The starting design is a 65-residue helical minibinder against a bacterial protein of the nuclear transport factor 2 family.

Target: MPALPDRRTMLRVGLATAVPAAVVAATAVPAAAHTPALRERDVTRWMTAYLKAWQTKDADAVVRLFTPDAEYQSVPSVPDQMFRGSRQIHDYWVGVTAPQTGMSGIQGTPIVSGNRAAIEIWVTMQVPSDTDGTMGWVTLIETNILDFATPTLCSRNIEYSRIMTGKIAPPAGWGRR

Starting design: DDDRRALYRFVFIRYGFPDLLAAYAEAAADKGKSDEARKEYERVKKAFFRVVKELQRQGLIEPDD

The predicted pose of the binder on its target:
């Protein structure tokens, strides 16, 4: 029998104290390496493509949004949920989206500082029951912390989320500046 | 009820417990076949809901109502 998870394994999900130190990489780059400044519209466009790829379960489209060596943390600072590079990100997205249907997501206005962005999303989807396959609704609320290598390619994604039962509408004013 | 079962599947895959999810489903399917299968089901169910309670304690999913 493989070992079953214990309380200490689960505590790592909640006890990550390391916050990625996002540094404005654009300000550190010498004049000879010209990367355009990241703008709010770049992040909005990126997240629009991300949500469309999610809705269509297009893991290749997700991978195209990241640099070839990008870091992806679906759970912050948990080693088993850290994915690096196109292959691992692809395989994660294939696995996580496989049971989902009816996914719909909306995004808030991004917050941008240098090459780093924070953006919240509100996502609903149906997932089959773990016992008999009857479809149920879940709602995911999430903040993505994103480092961009260029205005179109993310080099690091860290996801902070809470998940609720049901198809829940966001509160009035959610996501607006 | 169906939403809660959907939640469990979603979070176990997302938070890295797909093997325990699969073990629980397999044990549930087998539980009526013998006393050994029933005891295994109870063991796996306990482990499954220990994970659920820890995710709830950490605020990652809703507590029970």
């Amino acid at each position: 029998m493989p070992a079953l998870p214990d309380r200490r394994t689960m505590l790592r999900v909640g006890l990550a104290t390391a916050v990625p130190a996002a540094v404005v990489a654009a300000t550190a780059v010498p004049a000879a390496a010209h990367t355009p400044a990241l703008r709010e519209r770049d992040v909005t466009r990126w997240m629009t493509a991300y949500l469309k790829a999610w809705q269509t379960k297009d893991a290749d489209a997700v991978v195209r949004l990241f640099t070839p060596d990008a870091e992806y943390q679906s759970v912050p600072s948990v080693p088993d949920q850290m994915f690096r590079g196109s292959r691992q990100i692809h395989d994660y997205w294939v696995g996580v989206t496989a049971p989902q249907t009816g996914m719909s997501g909306i995004q808030g206005t991004p917050i941008v500082s240098g090459n780093r962005a924070a953006i919240e999303i509100w996502v609903t989807m149906q997932v089959p029951s773990d016992t008999d396959g009857t479809m149920g609704w879940v709602t995911l609320i999430e903040t993505n912390i994103l480092d961009f290598a260029t205005p179109t390619l993310c080099s690091r994604n860290i996801e902070y989320s809470r998940i609720m039962t049901g198809k829940i509408a966001p509160p009035a004013g959610w996501g607006r500046r | 009820d169906d939403d809660r079962r959907a939640l469990y599947r979603f979070v176990f895959i997302r938070y890295g417990f797909p093997d325990l999810l699969a073990a629980y489903a397999e044990a549930a399917a087998d539980k009526g076949k013998s006393d050994e299968a029933r005891k295994e089901y109870e063991r796996v169910k306990k482990a499954f809901f220990r994970v659920v309670k820890e995710l709830q304690r950490q605020g990652l999913i809703e507590p029970d109502d």

The binder's first helix lies across the target's strands, setting L7, F10 and V11 against a hydrophobic surface that includes target M125, V127, V138 and I163. Polar contacts flank this patch: binder D3 hydrogen-bonds to the backbone of target W137, and binder R14 pairs with target E142 and E159. In the binder's C-terminal loop, L60 and E62 run alongside target residues 163 to 165. All structures and effects here are computed rather than measured, with each outcome drawn from a comparison of predicted interfaces.

## Variant 1: D3T

Binder D3, early in helix 1, rests against target W137 and T165 as well as bonding to the W137 backbone. With threonine in its place, predicted affinity decreases. The variant cannot be placed reliably on the target, so its contacts offer no explanation.

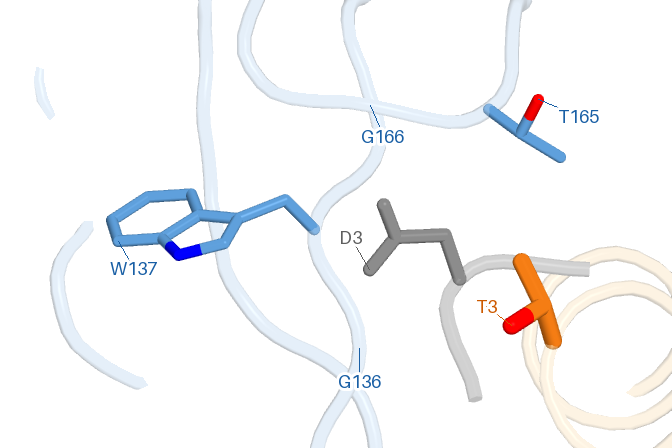
Binder mutation D3T near target W137 and T165, with the old side chain in gray, the new one in orange and target residues in blue. These views use one predicted model apiece and draw its polar contacts as dashes; only those that persist from model to model count as bonds in the text.

## Variant 2: D3A

Alanine at the same position removes the carboxylate beside target W137. Predicted affinity decreases sharply, and the start remains the running best. The binding geometry is again uncertain, but a methyl group cannot accept a hydrogen bond, which may be part of the cost.

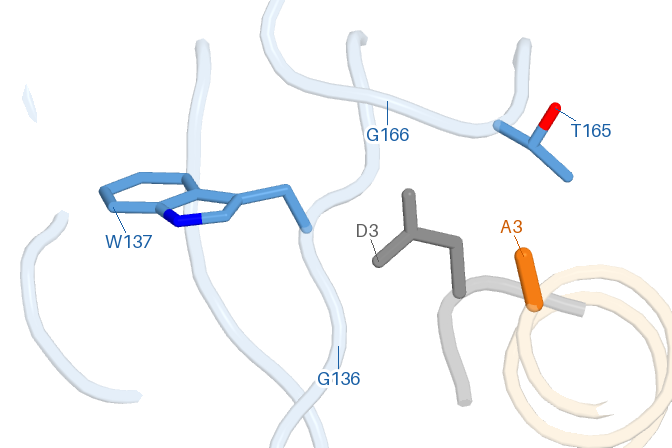
Binder mutation D3A beside target G136, W137, T165 and G166.

## Variant 3: L55I

Binder L55, in helix 3, has no lasting contact with the target. Exchanging it for isoleucine leaves predicted affinity about the same. The new residue also stays out of the interface, probably why the swap matters little, and it is not kept.

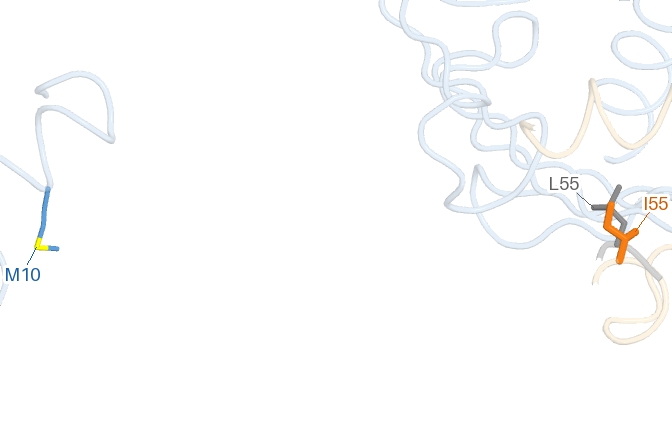
Binder mutation L55I, shown with target M10.

## Variant 4: G16Y

Tyrosine replaces binder G16, which sits in the loop after helix 1 and only grazes target Q81. The result is a large decrease in predicted affinity, with no dependable placement of the binder. The turn may need glycine's flexibility or lack room for a ring, though neither can be confirmed from contacts.

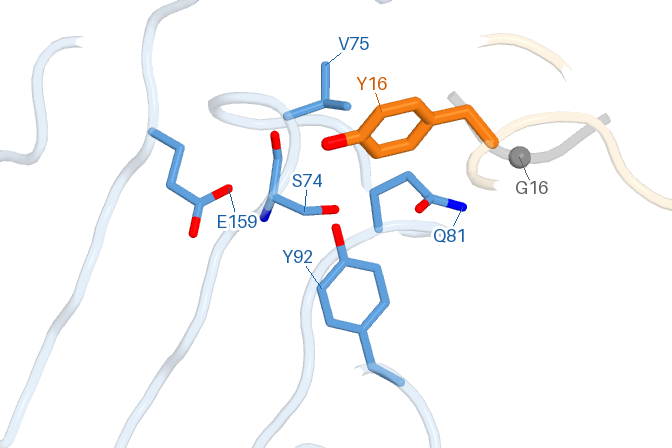
The G16Y variant laid onto the earlier design's pose, with target S74, V75, Q81, Y92 and E159.

## Variant 5: R14K

Near the end of helix 1, binder R14 forms salt bridges with target E142 and E159 and a hydrogen bond with target S161. Changing it to lysine greatly increases predicted affinity, making this the running best. K14 keeps the E159 salt bridge, hydrogen-bonds to the backbone of target S74, and bonds through its own backbone to target Q81. The compact amine may fit this acidic site better than arginine's broad guanidinium while supplying the same charge.

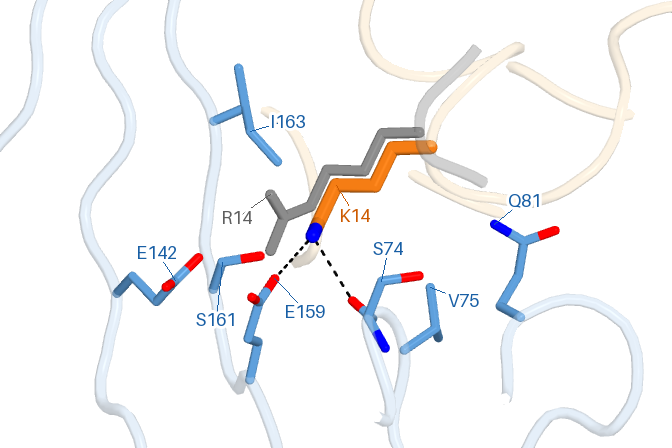
Binder mutation R14K among target S74, Q81, E142, E159 and S161.

## Variant 6: E62F

Binder E62, in the C-terminal loop, hydrogen-bonds to the backbone and side chain of target T165. Predicted affinity is essentially unchanged with phenylalanine here, so glutamate stays. F62 lies against target R162 and M164 and makes a main-chain hydrogen bond with target I163. These contacts plausibly offset the lost T165 bonds.

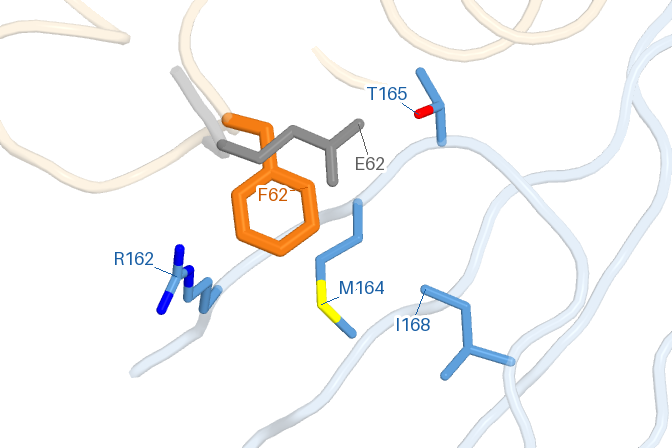
Binder mutation E62F beside target R162, M164, T165 and I168.

## Variant 7: V11G

Glycine removes the side chain of binder V11, which leans on target I163 from helix 1. Predicted affinity increases substantially, and G11 joins K14 in the running best. Glycine itself hardly reaches I163, but binder I61 now meets that residue, binder F10 reaches target L140, and binder Y15 bonds to the backbone of target S161. Although glycine usually destabilizes a helix, losing the branched side chain may let its neighbors settle more closely on the target.

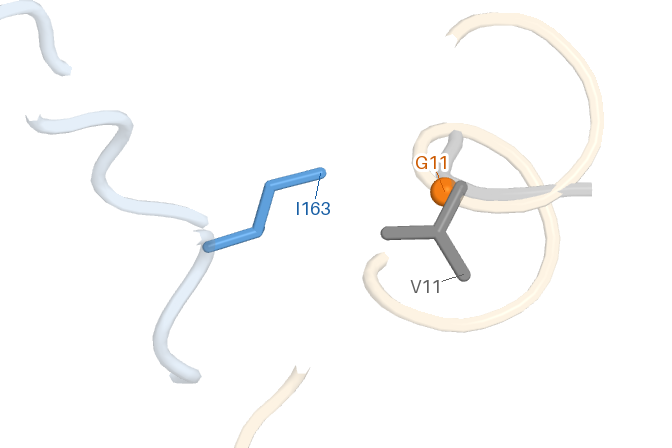
Binder mutation V11G next to target I163.

## Variant 8: A25N

Binder A25, in helix 2, has no consistent partner on the target. Asparagine here increases predicted affinity and is carried forward with K14 and G11. N25 touches target T131, while binder R5, A6 and R9 gain contacts with S129 in the same target loop. Some packing by binder R9 and F10 is lost, so the benefit seems to come from fuller engagement of this polar loop.

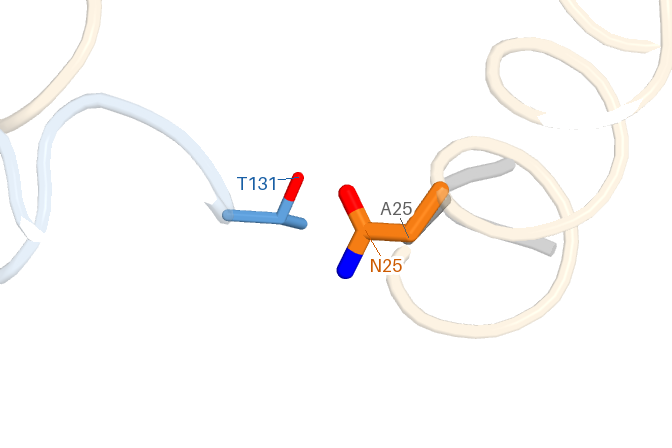
Binder mutation A25N next to target T131.

## Variant 9: D3S

Serine puts a small hydroxyl in place of binder D3, which still bonds to the target W137 backbone and lies against W137 and T165. Predicted affinity decreases steeply. S3 retains the hydrogen bond and the T165 contact but no longer nestles against W137, and several contacts with target S129 and T131 disappear. The hydrogen bond alone is apparently insufficient, suggesting that aspartate's shape or charge matters too.

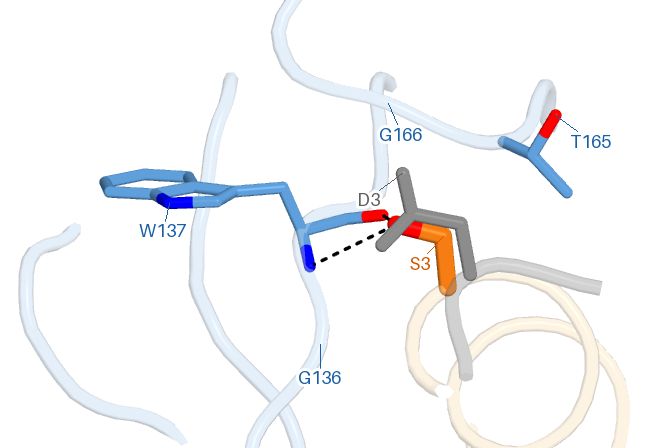
Binder mutation D3S with target G136, W137, T165 and G166.

## Variant 10: D3M

Long, nonpolar methionine takes the place of binder D3 beside target W137 and T165. A large decrease in predicted affinity follows, and the binder's position is unresolved. Taken with threonine, alanine and serine, this points to a preference for a short, charged hydrogen-bond acceptor.

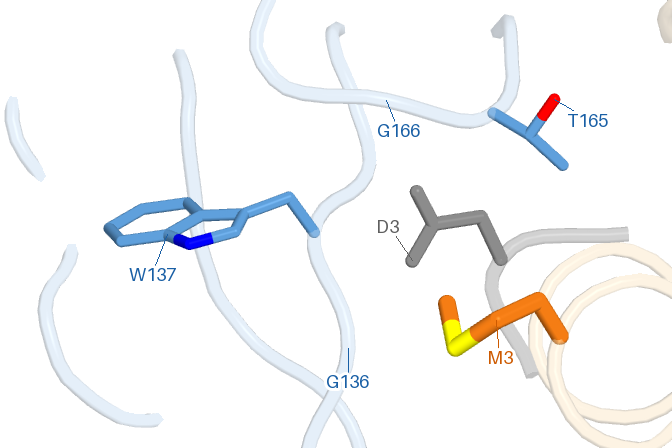
Binder mutation D3M near target G136, W137, T165 and G166.

## Variant 11: D2T

Binder D2, at the start of helix 1, contacts target T134. With threonine, predicted affinity holds roughly level, and the mutation is not adopted. T2 merely brushes target S129, T134, M135 and G136, consistent with a peripheral position that contributes little.

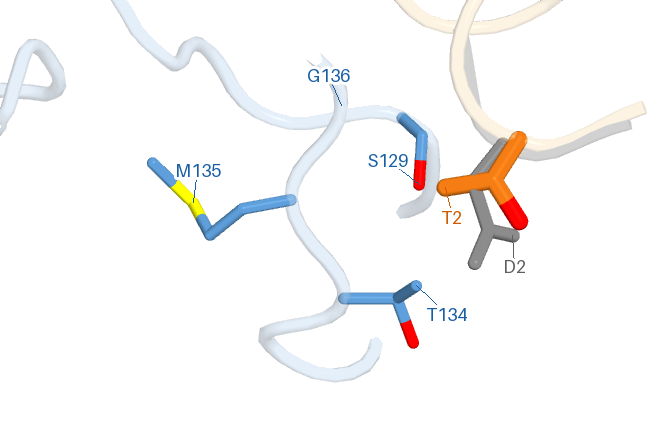
Binder mutation D2T with target S129, T134, M135 and G136.

## Variant 12: A6V

Valine enlarges binder A6, where helix 1 meets target S129 and G136. Predicted affinity decreases markedly. V6 keeps those partners and adds target V127, but binder D3 loses its hold on target W137 and binder D2 leaves target T134. The extra bulk probably pushes the start of the helix away from the target.

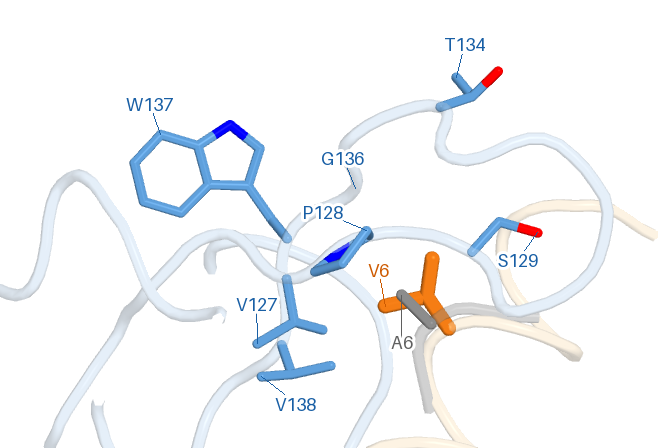
Binder mutation A6V among target V127, S129, T134, G136 and W137.

## Variant 13: L7N

Binder L7, in helix 1, covers target I163, M164 and T165. Substituting asparagine greatly decreases predicted affinity. N7 makes only glancing contact with I163 and T165, and the binder shifts, giving up contacts with target S129. A shorter, polar side chain seems unable to replace leucine's hydrophobic grip on this strand.

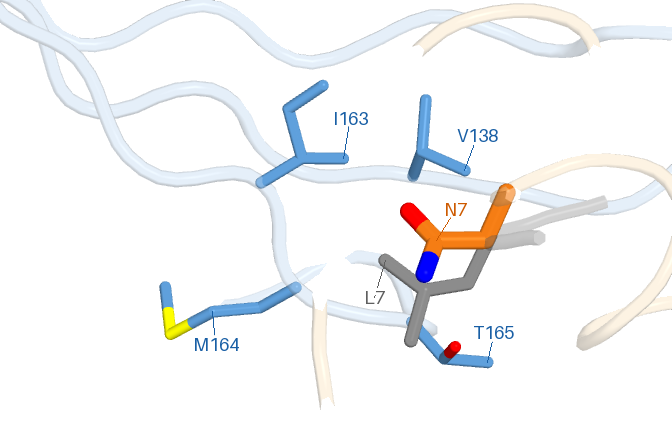
Binder mutation L7N beside target V138, I163, M164 and T165.

## Variant 14: F10L

In the middle of helix 1, binder F10 sits against target M125, V127 and I163. Predicted affinity decreases sharply when it becomes leucine. L10 touches the same residues plus target V138, so the local contacts do not explain the loss. Elsewhere, binder R5, A6 and R9 lose contacts with target S129, and binder D2 approaches the like-charged target D132. The ring may therefore help set how the helix lies.

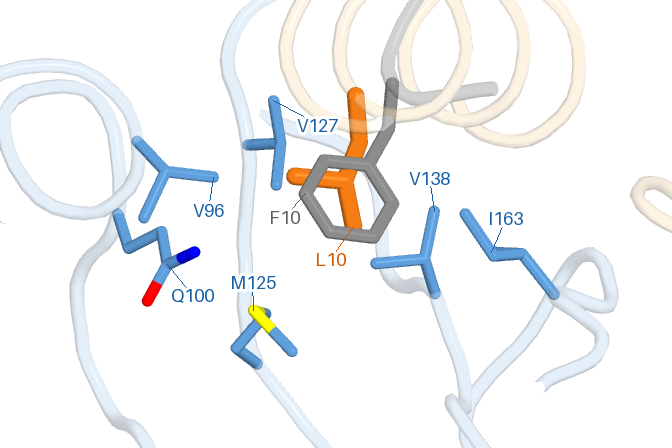
Binder mutation F10L among target M125, V127, V138 and I163.

## Variant 15: E62Y

In the running best, binder E62 hydrogen-bonds to target T165, touches target M164 and pairs its backbone with that of target I163. Tyrosine decreases predicted affinity and is not kept. Y62 preserves the I163 and M164 contacts and both touches and hydrogen-bonds to target R162, but gives up the T165 bonds. That trade appears neutral at best. Phenylalanine was tried before G11 and N25 were present, so the difference cannot be assigned to the hydroxyl alone.

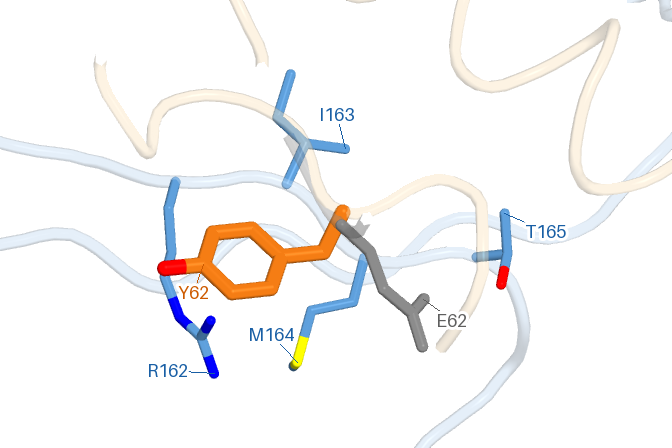
Binder mutation E62Y beside target R162, I163, M164 and T165.

## What the predictions favor

The best design overall carries V11G, R14K and A25N, with a confidently modelled interface and much higher predicted affinity than the start.

Final design: DDDRRALYRFGFIKYGFPDLLAAYNEAAADKGKSDEARKEYERVKKAFFRVVKELQRQGLIEPDD

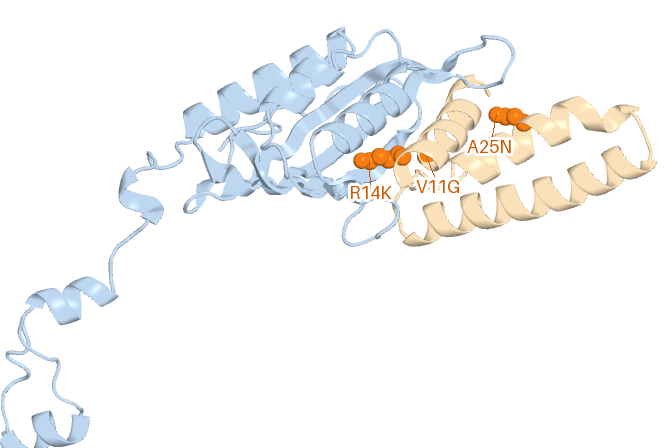
The final complex, with the target in pale blue, the binder in pale orange and side chains that differ from the start as orange spheres.

The predictions favor an interface carried by binder helix 1, with a hydrophobic center and polar ends. Leucine at binder position 7 and phenylalanine at 10 suit the nonpolar strand surface around target I163. Aspartate at 3 holds one end against target W137 and outperforms every replacement tried, while lysine at 14 suits the acidic site at target E142 and E159 better than arginine. Where the helix runs close to the target, small residues are preferred: alanine at 6 and glycine at 11.

Beyond that helix, the predictions favor asparagine at binder position 25, facing target T131, and keeping glycine at 16. Neither aromatic residue tried at 62 improves on glutamate, which bonds to target T165. Binder positions 2 and 55 each tolerate the one substitution tested. The changes to avoid in the binder are removing the carboxylate at 3, placing valine at 6 or 11, making 7 short and polar, trading the ring at 10 for leucine, and adding a bulky ring at 16.